# Mutating a nanobody against a Dictyobacter muconolactone isomerase domain

The target is a muconolactone isomerase domain-containing protein from Dictyobacter.

Target sequence: MKWMIDITFKEGSQAELGQLVQQERQHVAEGKAQGLIDGLYISAPDVARPQVWIIVNGDTEEQVRQYLSTFPMFPYMTPTIIKLV

Starting nanobody, numbered sequentially along the chain: QVQLVESGGGSVQAGGSLRLSCAASGYTGNFFYMGWFRQAPGKEREGVAALLILIDRPYYADSVKGRFTVSLDNAKNTVYLQMNSLKPEDTALYYCAASRGLFIARLKPSSYDYWGQGTQVTVSA

Every structure and binding outcome here comes from computation rather than experiment.

## Step 1: R57→I

The mutation R57→I in CDR2 was predicted to diminish binding greatly. The arginine had donated a hydrogen bond to the backbone of target L40, while lying close to the like-charged target K32. Isoleucine removed that charge but could not supply the bond, and no reliable bound arrangement emerged. The starting sequence remained the working design.

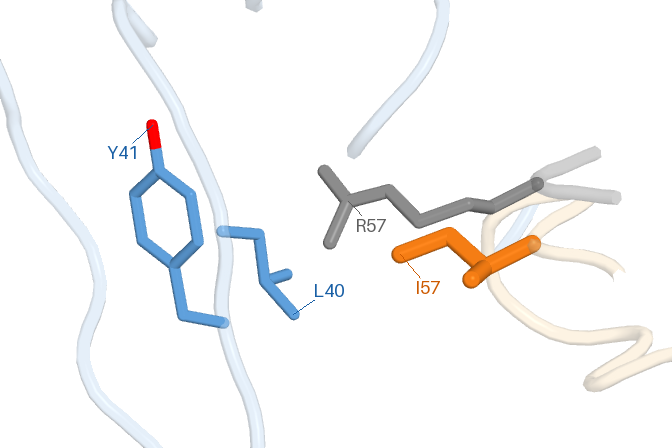
R57→I near target L40 and Y41, with the old side chain in gray, the new one in orange and target residues in blue. Each close-up shows one of several predicted models, with close polar atoms joined by dashes; the text counts only contacts that most of the models share.

## Step 2: R57→W

With R57→W, predicted binding was much weaker, and the mutation was dropped. The complex could not be modelled with confidence. Tryptophan has a hydrogen bond donor, but on a rigid ring, which probably could not reach the target's L40 backbone as the flexible arginine had.

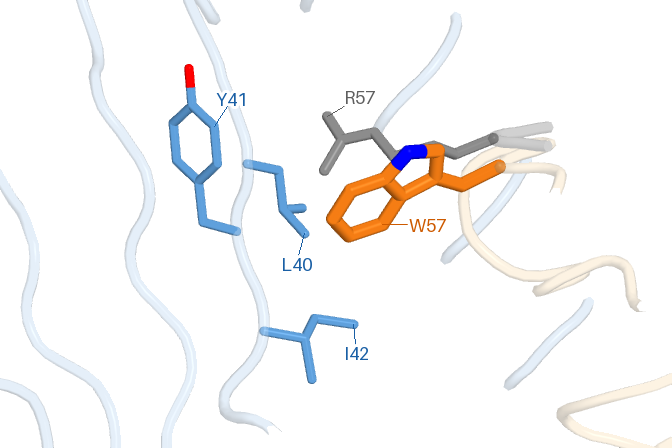
R57→W with target L40, Y41 and I42.

## Step 3: L102→V

In CDR3, L102→V was predicted to be very harmful and was not kept. The leucine had rested against target I42, whereas the valine variant had no dependable placement on the target. Valine is shorter and branches next to the backbone, so being hydrophobic was apparently not enough here.

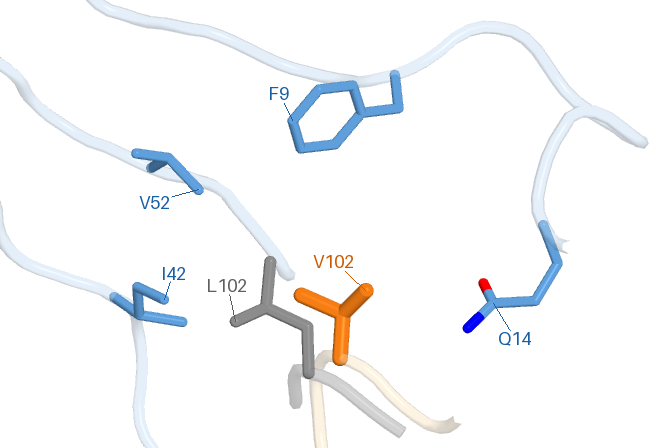
L102→V with target F9, Q14, I42 and V52.

## Step 4: L102→I and F103→W

The CDR3 pair L102→I and F103→W gave what was expected to be a far weaker binder, and both were discarded. Both original residues had touched target I42, with F103 also reaching P50, Q51 and V52. No trustworthy complex was obtained afterward. Altered branching or a larger ring could have spoiled the fit, but their effects could not be separated.

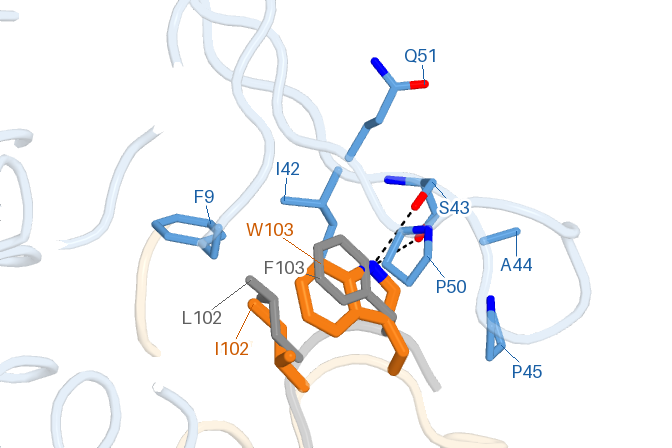
L102→I and F103→W with target F9, I42, S43, A44, P45, P50 and Q51.

## Step 5: F32→W

Predicted binding was stronger with F32→W in CDR1, and this variant became the working design. Tryptophan lay against the same target residues as phenylalanine had, V21 and M73, while binder L54 gained a contact with target L40. The broader ring may have covered this hydrophobic patch more fully.

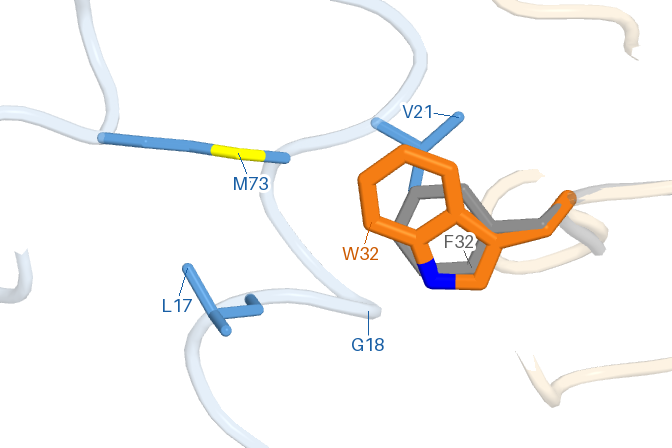
F32→W with target L17, G18, V21 and M73.

## Step 6: R106→Q

The CDR3 mutation R106→Q was predicted to be helpful and was carried forward. Arginine had only grazed target I42, S43 and P45, and glutamine made no lasting contact at all. The contacts did not explain the gain, though shedding a bulky, charged group with no partner may have helped.

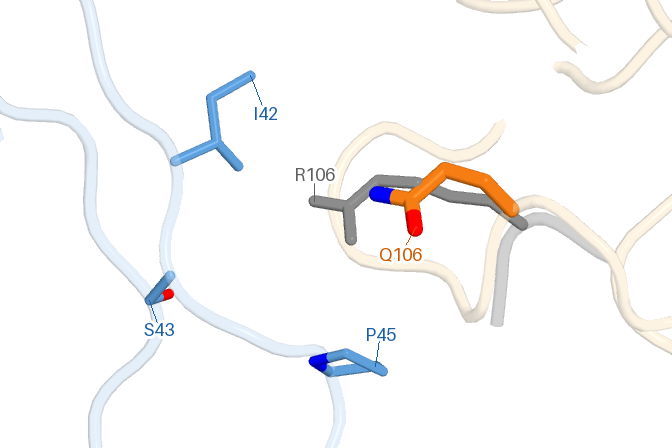
R106→Q with target I42, S43 and P45.

## Step 7: F31→Y and L54→M

Together, F31→Y in CDR1 and L54→M in CDR2 were predicted to diminish binding, so the working design stayed as it was. Position 31 only brushed target V21 with either ring. Methionine at 54 kept target E24 and L40 but traded R25 for M73.

Elsewhere, binder I53 settled against target V21, and binder D56 and L72 against target R25, yet the framework residue N74 lost its hydrogen bond to target Q22. That loss may have outweighed the new packing, although neither mutation could be blamed individually.

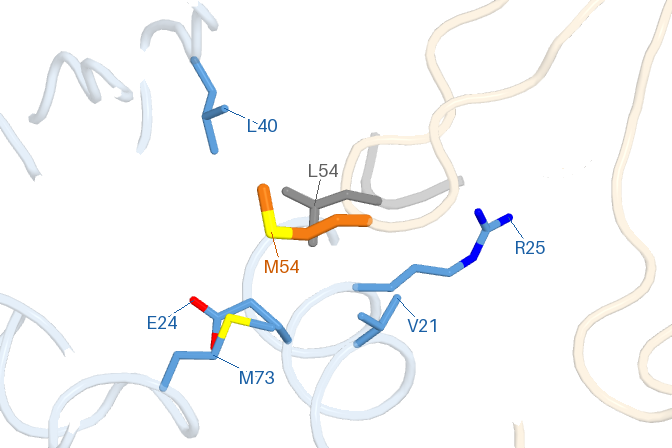
L54→M with target V21, E24, R25, L40 and M73.

## Step 8: L54→P

The L54→P variant was expected to be a much weaker binder and was set aside. Leucine had spanned target E24, R25 and L40, while proline touched V21 and E24. Binder W32 picked up target L17, binder I53 reached target V21, and binder I55 formed a backbone hydrogen bond to target K32. Again, though, binder N74 let go of target Q22. Proline's short ring and restricted backbone probably reshaped CDR2 in a way the added contacts could not offset.

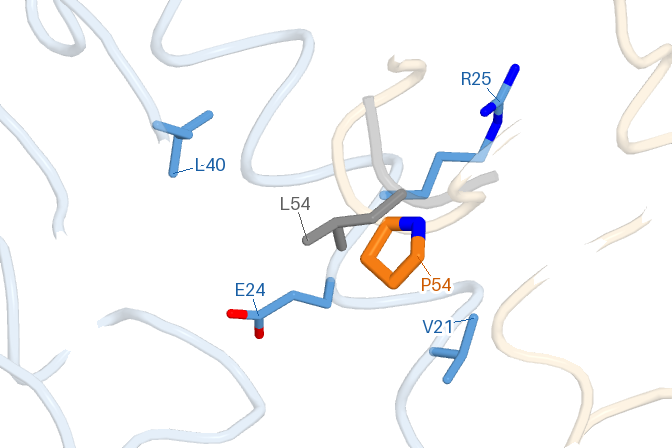
L54→P with target V21, E24, R25 and L40.

## Step 9: G29→T

In CDR1, G29→T was predicted to be harmless but brought no clear benefit, so it was not adopted. Glycine had skimmed target G18, V21 and Q22. Threonine packed against Q22, and binder R100 gained a backbone hydrogen bond to target Q14. There seemed to be room for a small side chain here, with little reward for filling it.

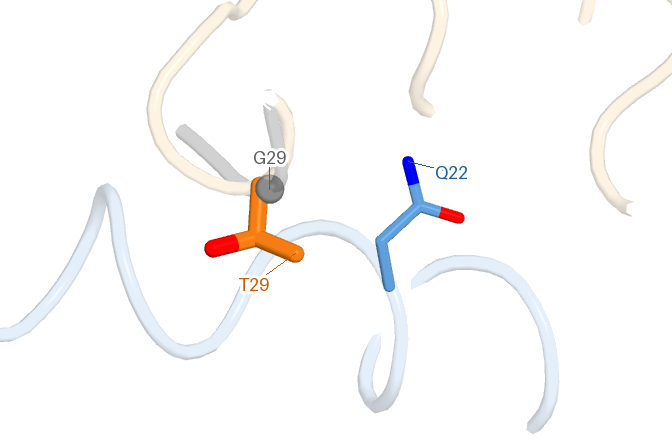
G29→T with target Q22.

## Step 10: I53→L

With I53→L in CDR2, predicted binding was weaker, and isoleucine was retained. Leucine preserved the backbone hydrogen bond to target R25 and added packing against it. However, binder D56 lost its salt bridge to R25, and binder N74 gave up both its packing on R25 and its bond to target Q22, hydrogen bonding to R25 instead. Moving one methyl branch apparently disturbed the surrounding polar network.

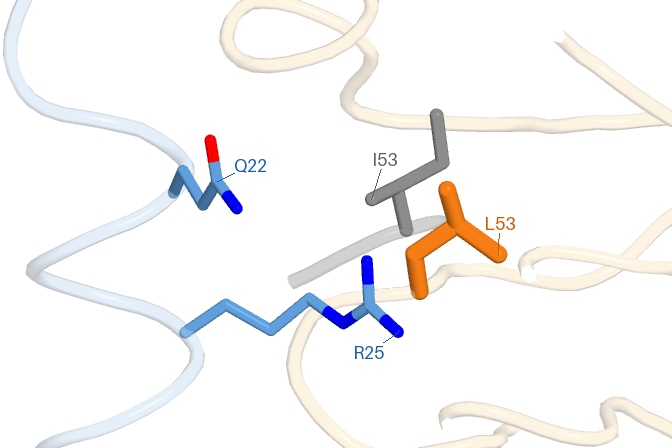
I53→L with target Q22 and R25.

## Step 11: G29→S and A105→W

Combining G29→S in CDR1 with A105→W in CDR3 was predicted to boost binding, and both entered the working design. Serine, like glycine, only skimmed target G18, V21 and Q22. Alanine had scarcely reached target P45, but tryptophan lay across A44, P45 and D46, and binder F103 now met P45 too. Aromatic rings stack well on proline, making tryptophan the likelier contributor, though this step alone could not show it.

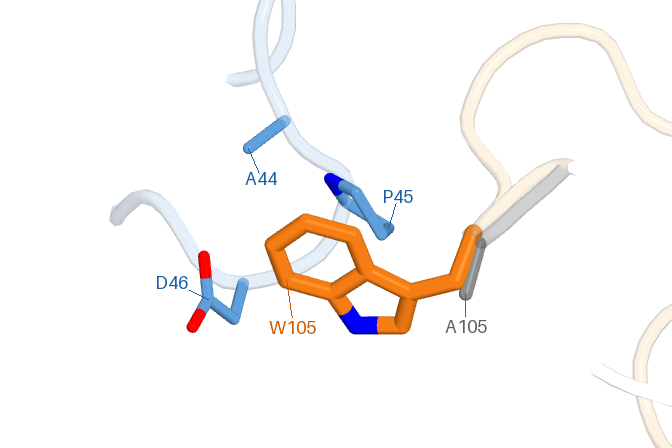
A105→W with target A44, P45 and D46.

## Step 12: D56→N

The CDR2 mutation D56→N was predicted to be very harmful and was rejected. Aspartate's salt bridge with target R25 gave way to a glancing contact. Because asparagine is nearly the same size but neutral, the negative charge was probably what mattered.

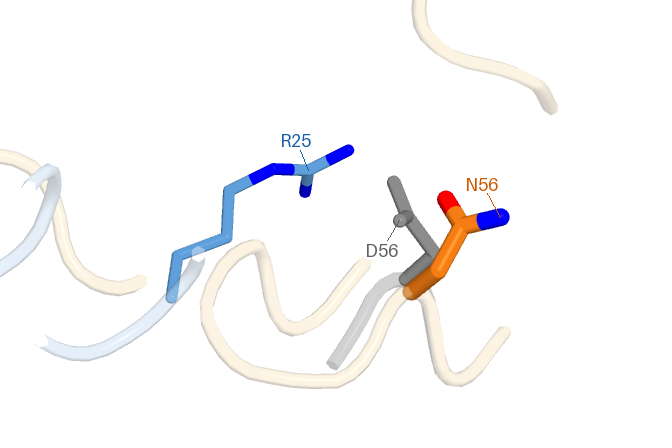
D56→N with target R25.

## Step 13: W105→S

After W105→S, the design was expected to be a weaker binder, so tryptophan stayed. Packing across target A44, P45 and D46 shrank to a faint touch on P45, and binder F103 lost its P45 contact as well. Since binder S29 was still present, this supported the tryptophan as a source of the gain in step 11.

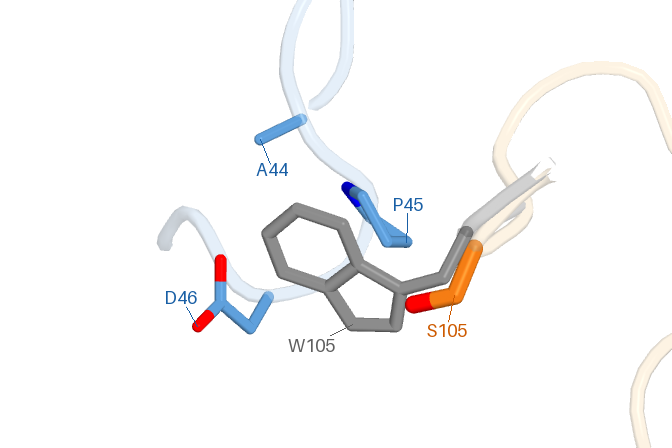
W105→S with target A44, P45 and D46.

## Step 14: I53→M

I53→M was predicted to diminish binding and was not carried forward. The backbone hydrogen bond to target R25 survived, but binder N74 lost its bond to target Q22, as it had with leucine. Isoleucine's particular shape may have helped keep these neighboring groups aligned.

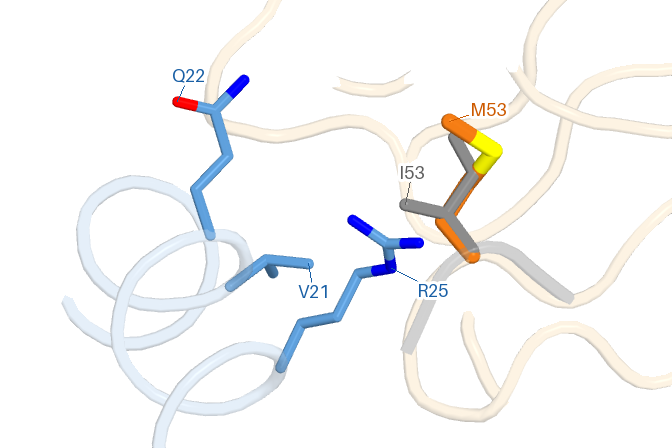
I53→M with target V21, Q22 and R25.

## Step 15: R57→A and I104→V

Predicted binding was weaker with R57→A in CDR2 and I104→V in CDR3, and neither was kept. Alanine lost the hydrogen bond to the target's L40 backbone and had no steady partner, while binder L54 slipped off target R25. Position 104 only grazed target P45 before and after. The missing arginine was the likelier cause, consistent with steps 1 and 2, though the drop was smaller here and the mutations were not separated.

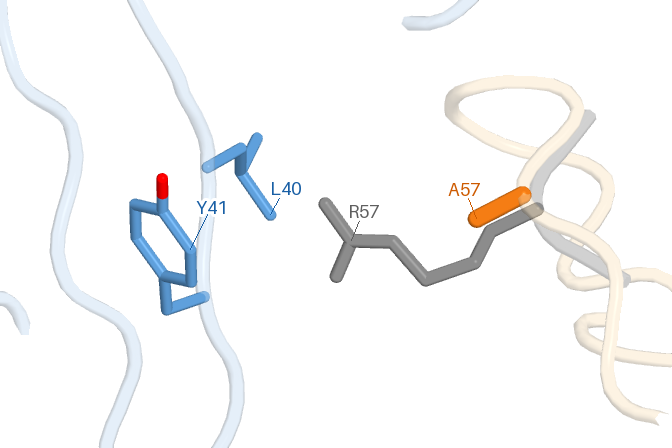
R57→A with target L40 and Y41.

## Step 16: I53→V and D56→G

The CDR2 pair I53→V and D56→G was predicted to be severely harmful, leaving the working design unchanged. Valine packed against target R25 but lacked the backbone hydrogen bond to it. Glycine abolished the salt bridge to R25, and binder N74 again lost its bond to target Q22. Removing the charge could have been enough, judging by step 12, but valine may also have contributed.

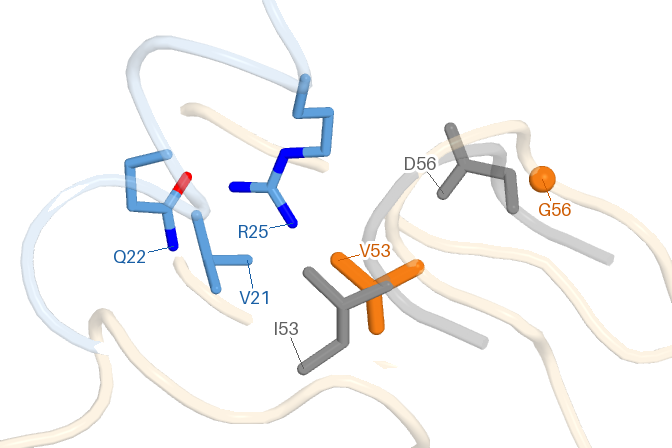
I53→V and D56→G with target V21, Q22 and R25.

## The best design and what the target wants

The best design came from step 11 and carried G29→S, F32→W, A105→W and R106→Q. Its predicted binding was much stronger than that of the starting nanobody, and its interface was modelled with confidence.

Final sequence: QVQLVESGGGSVQAGGSLRLSCAASGYTSNFWYMGWFRQAPGKEREGVAALLILIDRPYYADSVKGRFTVSLDNAKNTVYLQMNSLKPEDTALYYCAASRGLFIWQLKPSSYDYWGQGTQVTVSA

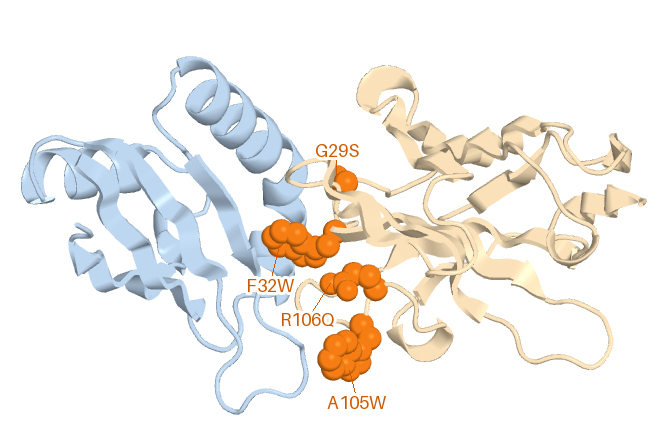
The final complex, with the target in pale blue, the binder in pale orange and side chains that differ from the start as orange spheres.

Along the target's helix, the predictions favored a polar network around R25 and Q22. Binder D56 supplied a negative charge for R25, and I53 bonded to it through the backbone. Framework N74 hydrogen bonded to Q22, and every variant that broke this bond had weaker predicted binding. Nearby, the long donor side chain of binder R57 reached the target's L40 backbone.

On the nonpolar surfaces, the predictions favored tryptophan at binder 32 over target V21 and M73, and at binder 105 over the target's A44–D46 loop. Binder L54 and I55 covered target L40, while L52, L102 and F103 gathered around target I42. F103 also reached target F9, P45 and P50–V52. At the edges, binder position 29 tolerated small residues, and 106 did better with glutamine than arginine.

The predictions argued against neutralizing binder D56, replacing R57 or I53, putting proline at 54, or shrinking L102 or W105. Even conservative swaps were costly at several of these positions, and extra contacts did not pay when they came at the expense of the bonds to target R25 and Q22.